The target was a DUF309 domain-containing protein: MDEQVREFVRLFNEEQDFYECHELFELAWKAESEEPLKSFYKAMVQVATAQFKLNQGYMRGFRKLYGYAFGVLESLPDVYQGIDMARLRREWTAQLHRLPEADRIEEGTFRQHGLDYLQLRVQESGL

The starting design was a 65-residue minibinder: MTKEERRRQIFLDLARAMEEDDYDGLLRRVRELSRRTGTPEDEEEDVRTAKRWIPLIAGIEEYVQ

The two are predicted to dock like this:
């Protein structure tokens, strides 16, 4: 697994620092010219930004980012860059289905609706 | 305001974008922030940053014929 991807996963899972997730992969996206890796970086930025919007209470913004990014995630292999993409797709879709119907909720209250942040699953060898 | 603080504020503003906001409207908001908080050079850099970030953060593409 690439060092940048490992750091993204750490920021995402351990810190829930979705701003830094954005900064890291925005730079990677700018520097990358090859597909599907370039599109992967962009889609993952949008996953992280959707998590940020979840805490802000911005449900419409979450739905919009899902709509833009999900097709890219669906086009990737089930394991890509060491990440369990199949699980990510399922869990992000489950998150969308639990999302309050309102366009907006009070910031910081999303867990009261039975939601939590996603966790990325790394598919590394057991070796 | 430092460059990093301004970048973070741009991110927050774009992350709060409502569905009705359009690309040009978001750019105007970033320009306005930069005029309040920085130099003319900062404004141009911030606009370049926003052009990259609006599709990523708000999911709004620049309309080009």
């Amino acid at each position: 697994m690439d060092e940048q991807v490992r750091e993204f996963v750490r920021l995402f899972n351990e810190e829930q620092d979705f701003y830094e997730c954005h900064e890291l992969f925005e730079l990677a996206w700018k520097a990358e010219s090859e597909e599907p890796l370039k599109s992967f970086y962009k889609a993952m930025v949008q996953v992280a930004t959707a998590q940020f919007k979840l805490n802000q209470g911005y449900m419409r913004g979450f739905r919009k980012l899902y709509g833009y990014a999900f097709g890219v995630l669906e086009s990737l292999p089930d394991v890509y860059q060491g990440i369990d993409m199949a699980r990510l797709r399922r869990e992000w879709t489950a998150q969308l289905h639990r999302l309050p119907e309102a366009d907006r909720i009070e910031e910081g209250t999303f867990r009261q609706h039975g939601l939590d942040y996603l966790q990325l699953r790394v598919q590394e060898s057991g070796l | 305001m430092t460059k990093e603080e301004r970048r973070r504020q741009i991110f927050l503003d774009l992350a709060r974008a409502m569905e009705e906001d359009d690309y040009d409207g978001l750019l105007r908001r970033v320009r306005e922030l930069s005029r309040r908080t920085g130099t003319p050079e900062d404004e141009e850099e911030d606009v370049r940053t926003a052009k990259r970030w609006i599709p990523l953060i708000a999911g709004i593409e620049e309309y080009v014929q």

The site was largely helical. Binder helix 1 lay across target Y19, H22 and F52 and reached the basic K53 and R60, while helix 3 and the following loop met target E26, W29, K42, Q46 and Y68. None of these binders was made or assayed, so all structures and outcomes are predictions. Each candidate was built on the incumbent, the best design so far.

The first swap, R16E, replaced a helix 1 arginine that grazed target Q56 and Y58. Predicted binding strength grew sharply, and the variant became the incumbent. E16 rested against target Y58, and binder M18 gained contacts with target K64 and L65. An acid may have helped the helix settle beside this basic patch, though the local contact hardly explained so large a gain.

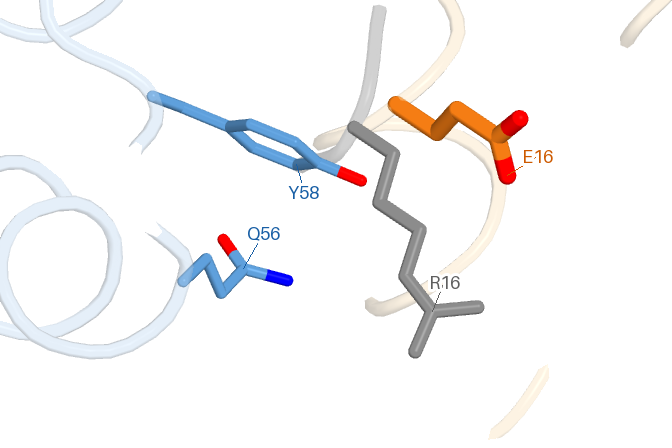
R16E beside target Q56 and Y58, with the old side chain gray, the new one orange and target residues blue. Dashes in these pictures mark polar contacts in a single prediction; the discussion ignores those that don't recur across predictions.

G59Y replaced a loop glycine that lightly touched target Q46 and Y68. Introducing it greatly lowered predicted affinity. The tyrosine leaned on target Y68, but salt bridges to target E26 and K42 disappeared. The ring was perhaps too bulky for this loop.

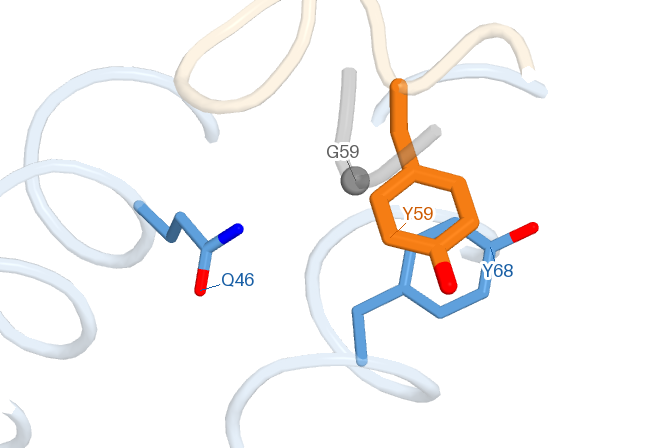
G59Y with target Q46 and Y68.

F11P and M18V came together in helix 1. F11 had nestled against target Y19, H22 and F52, and M18 against target K53, G61 and L65. Modelled binding seemed far weaker than the incumbent's, and no reliable pose emerged. Proline could both disrupt the helix and remove aromatic packing, but neither swap was isolated.

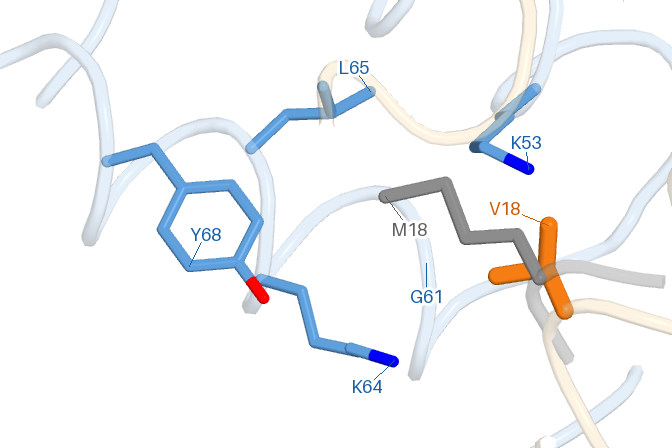
M18V among target K53, G61, K64 and L65.

G59N and I60V changed two loop residues that brushed target Y68, the glycine also reaching Q46. Relative to the incumbent, the pair was predicted to bind far worse. N59 hydrogen-bonded to target K42 and lay against Y68, whereas V60 held no lasting contact. Helix 1 lost bonds to target Y19 and E26, which may have outweighed the gains.

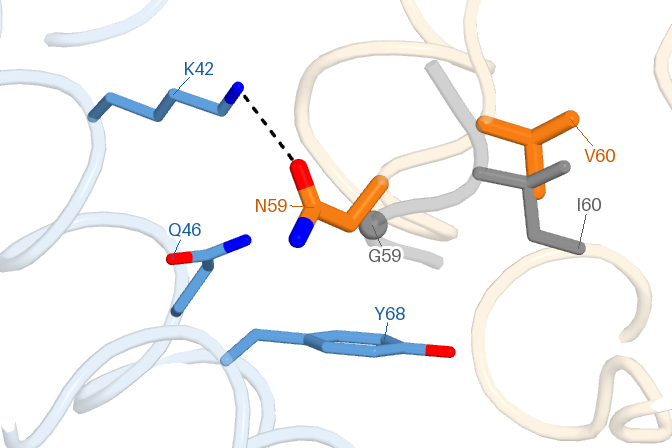
G59N and I60V near target K42, Q46 and Y68.

The next candidate combined Y23R and L56I. Y23 in helix 2 had skimmed target K64, and L56 in helix 3 had sat among target E26, W29, K42 and V45. Computed binding strength shrank sharply. R23 found no stable partner, and I56 lost target E26 and a backbone hydrogen bond to Q46. Branching close to the backbone may have fitted poorly, though Y23R could also have contributed.

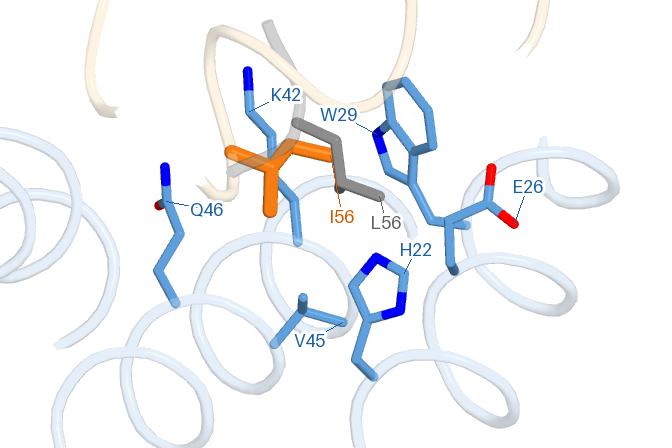
L56I amid target E26, W29, K42 and V45.

E4N removed a helix 1 glutamate that hydrogen-bonded to target Y19 but sat near the acidic E20 and E23. The swap kept predicted affinity about the same and was not retained. N4 only grazed target Y19, so relief from repulsion may have offset the lost bond.

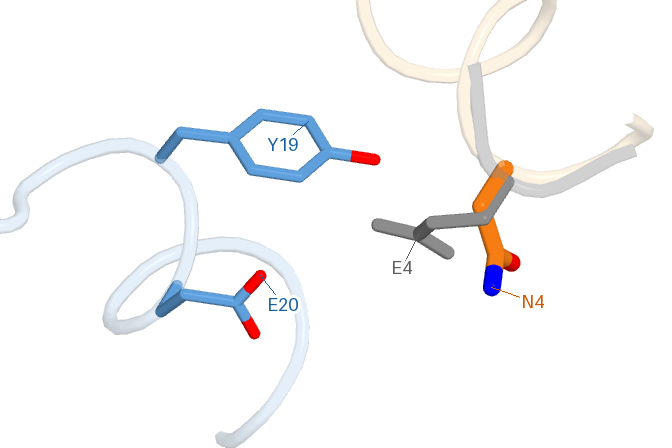
E4N beside target Y19 and E20.

I54M changed a helix 3 residue with no regular target contact. Modelled binding seemed level with the incumbent, which stayed. Methionine found no partner either, probably explaining the tolerance.

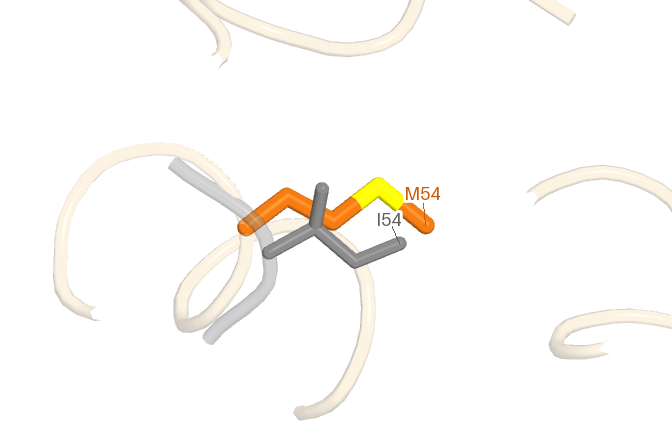
I54M, with no target residue close enough to draw.

P55L and G59N were then paired. The helix 3 proline had marginally touched target K42 and Q46, and the glycine target Q46 and Y68. Relative to the incumbent, this candidate was predicted to bind far better, and both swaps were carried forward. L55 covered target W29, and its backbone hydrogen-bonded to K42. N59 bonded to target K42 and Q46 and lay against Y68. Since G59N had fared badly alongside I60V, removing the proline may have let the helix position the asparagine better, or I60V may have masked its benefit.

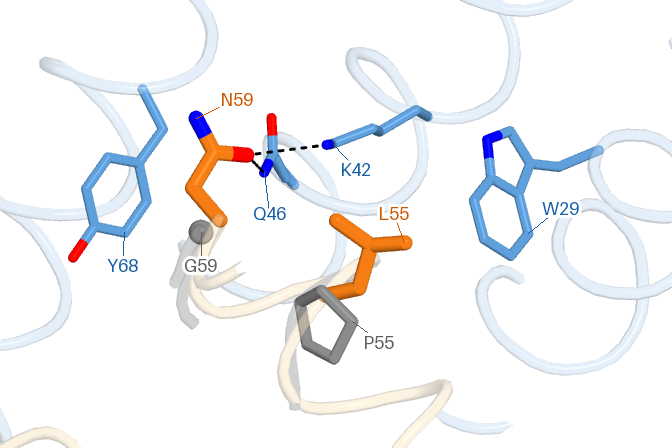
P55L and G59N with target W29, K42, Q46 and Y68.

I57W enlarged a helix 3 residue lying on target H22 and T49. Predicted binding strength persisted, and the incumbent stayed. Tryptophan kept both contacts and hydrogen-bonded to target H22, but its neighbours lost contacts with target Y68, possibly cancelling the gain.

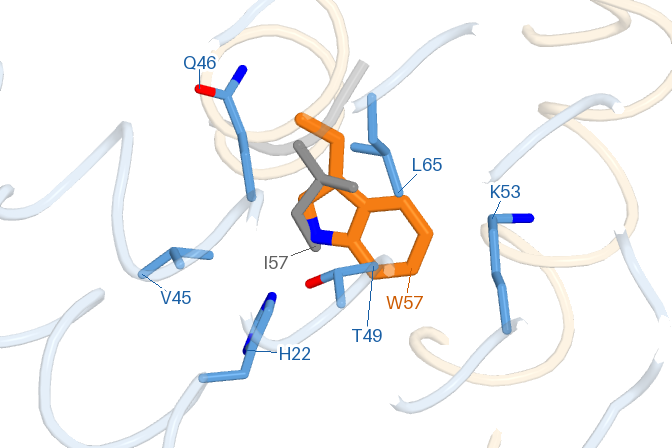
I57W near target H22, Q46 and T49.

E19M replaced a helix 1 glutamate that formed a salt bridge with target K53 and lay along Y58 and R60. Introducing it left computed affinity about unchanged, and it was not adopted. Methionine lost the bridge but kept the packing and reached target R104, which also paired with binder E16, perhaps in compensation.

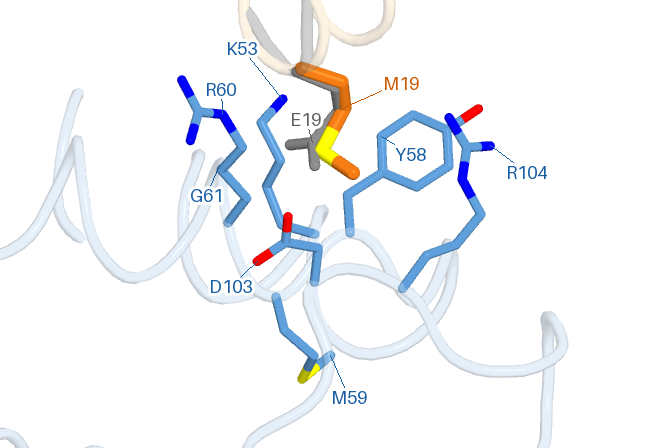
E19M among target K53, Y58, R60 and R104.

D21A and N59L altered two loop residues. D21 had formed salt bridges with target R60 and K64, and N59 hydrogen bonds with target K42 and Q46. Predicted binding seemed far weaker than the incumbent's. All those bonds vanished, although leucine still pressed against target K42 and Y68. Nonpolar contact apparently could not replace the combined polar losses.

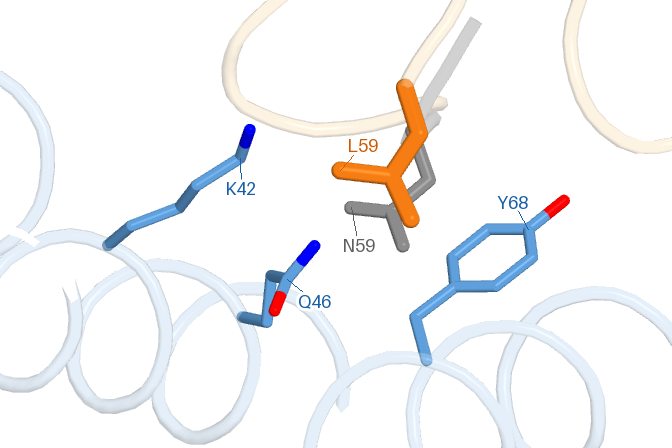
N59L with target K42, Q46 and Y68.

E16D shortened an acid that now only brushed target Y58. It was expected to bind about as well as the incumbent, which remained. Aspartate met target Y58 more closely and hydrogen-bonded to it, suggesting that this contact was worth little.

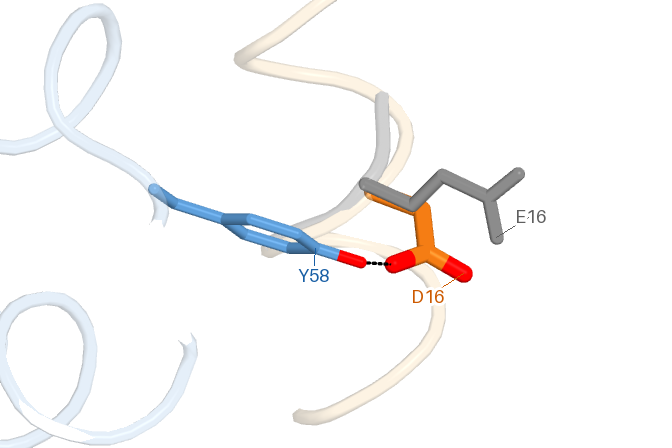
E16D beside target Y58.

E4M and E19L removed two helix 1 acids, the first near target E23 and the second paired with target K53. Modelled binding strength fell steeply. M4 made no lasting contact, while L19 touched target Y58, R60 and D103 without the bridge. Methionine had tolerated losing that bridge, so leucine's branched shape or the accompanying swap may have mattered more.

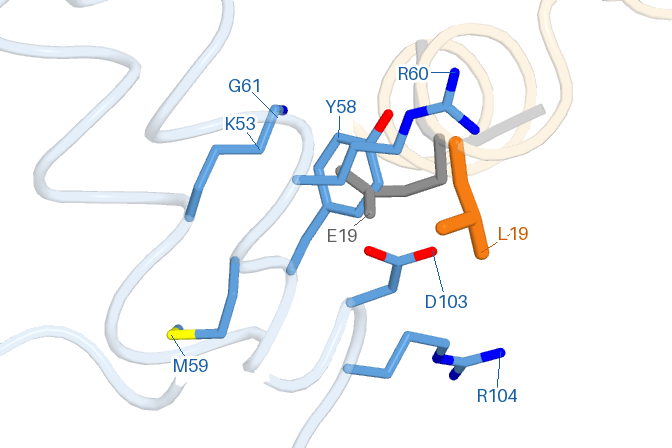
E19L among target K53, Y58, R60 and D103.

F11W and E16R changed the ring lying on target Y19, H22 and F52 and the acid skimming target Y58. Introducing both preserved predicted affinity, and neither was kept. W11 additionally reached target F18, while R16 remained peripheral. Either tryptophan offset a cost of restoring arginine, or charge at position 16 mattered less in this incumbent.

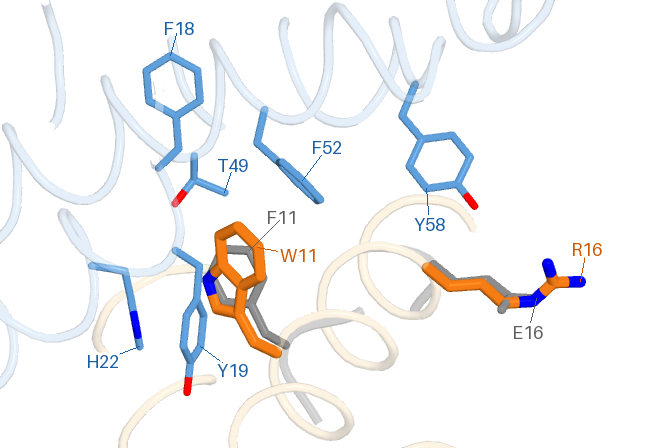
F11W and E16R with target F18, Y19, H22, F52 and Y58.

D21Q and L56Y replaced the aspartate bridging target R60 and K64 and the leucine seated among target E26, W29, K42 and V45. Computed binding appeared far weaker than the incumbent's. Q21 still touched both basic residues, without salt bridges. Y56 hydrogen-bonded to target H22, but binder L55 came off target W29, suggesting crowding.

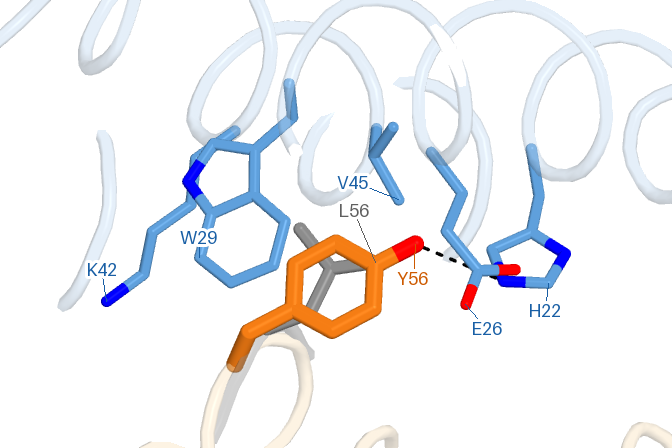
L56Y amid target H22, E26, W29, K42 and V45.

D21G removed the same aspartate and its side-chain links to target R60 and K64. Relative to the incumbent, it was predicted to bind about the same and was set aside. Glycine scarcely reached target K64, but binder E20 took over the bridge to target R60, plausibly covering the loss.

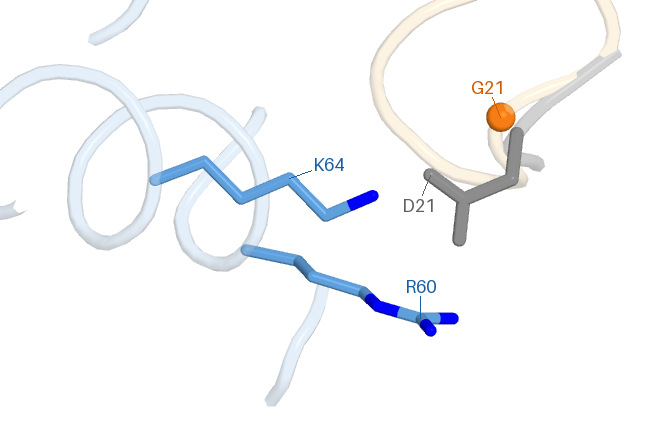
D21G beside target R60 and K64.

L56Y was next tried alone, replacing the leucine against target E26, W29, K42 and V45. Predicted binding strength shrank. Tyrosine kept those four partners, but binder R52 and L55 both lost their hold on target W29, as though the ring had pushed them away. The drop was milder than with D21Q included, suggesting that swap had added its own cost.

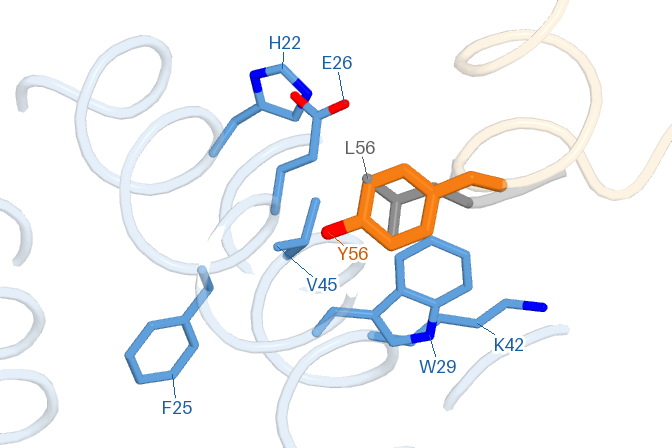
L56Y with target F25, E26, W29, K42 and V45.

E19S and A58N changed the glutamate paired with target K53 and a helix 3 alanine whose backbone bonded to target Y68. Introducing them greatly lowered modelled affinity. N58 kept the backbone bond, whereas S19 lost both the bridge and the packing against target R60. Serine may have been too short, although A58N could have shared the blame.

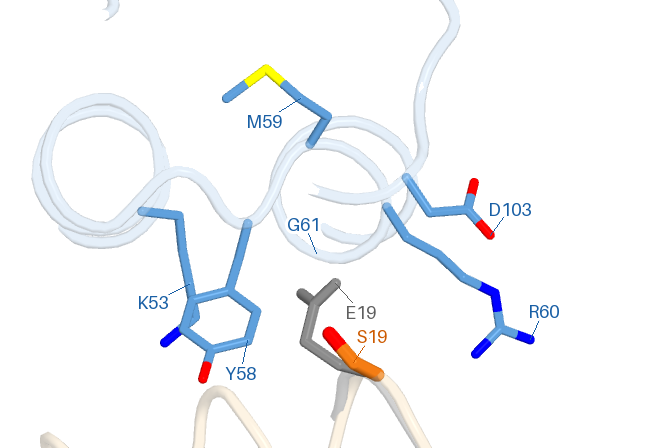
E19S near target K53, Y58 and R60.

F11Y added a hydroxyl to the ring resting on target Y19, H22 and F52. Predicted binding seemed level with the incumbent, which stayed. Tyrosine retained those contacts and hydrogen-bonded to target T49, while binder I57 lost target H22, perhaps an even trade.

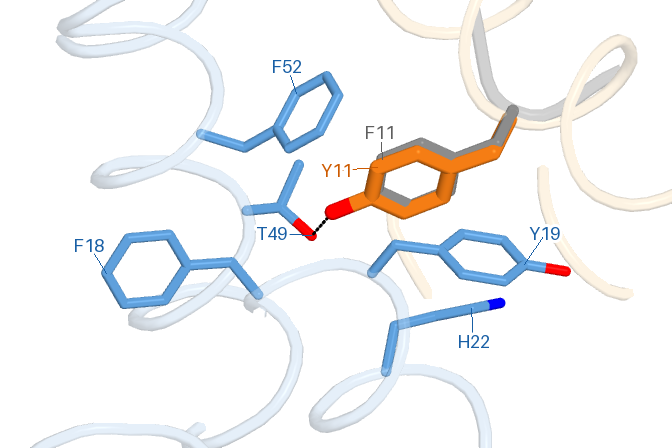
F11Y among target Y19, H22, T49 and F52.

The best design overall carried R16E, P55L and G59N and was predicted to bind far better than the start: MTKEERRRQIFLDLAEAMEEDDYDGLLRRVRELSRRTGTPEDEEEDVRTAKRWILLIANIEEYVQ

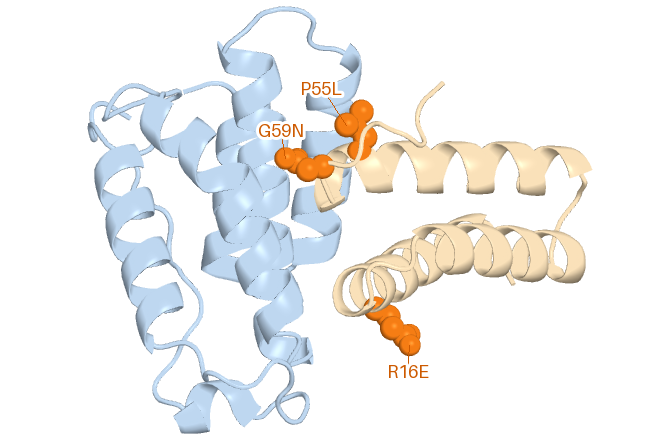
The final complex, with the target pale blue, the binder pale orange and the changed side chains as orange spheres.

On binder helix 1, the predictions favored an aromatic residue at position 11 against target Y19, H22 and F52, with M18 retained beside target K53 and L65. An acid at 16 suited the basic patch around target Y58, although arginine was tolerated later alongside F11W. Position 19 accepted a long, unbranched glutamate or methionine along target Y58 and R60. The acid at 21 seemed dispensable when a neighbour could take over its bridge to target R60.

On helix 3 and its loop, the predictions favored leucines at 55 and 56 around target W29, together with an asparagine at 59 bonding to target K42 and Q46. They disfavored tyrosine at 56 or 59. Less certainly, because the swaps came in pairs, they also argued against proline at 11, serine or leucine at 19, isoleucine at 56 and leucine at 59.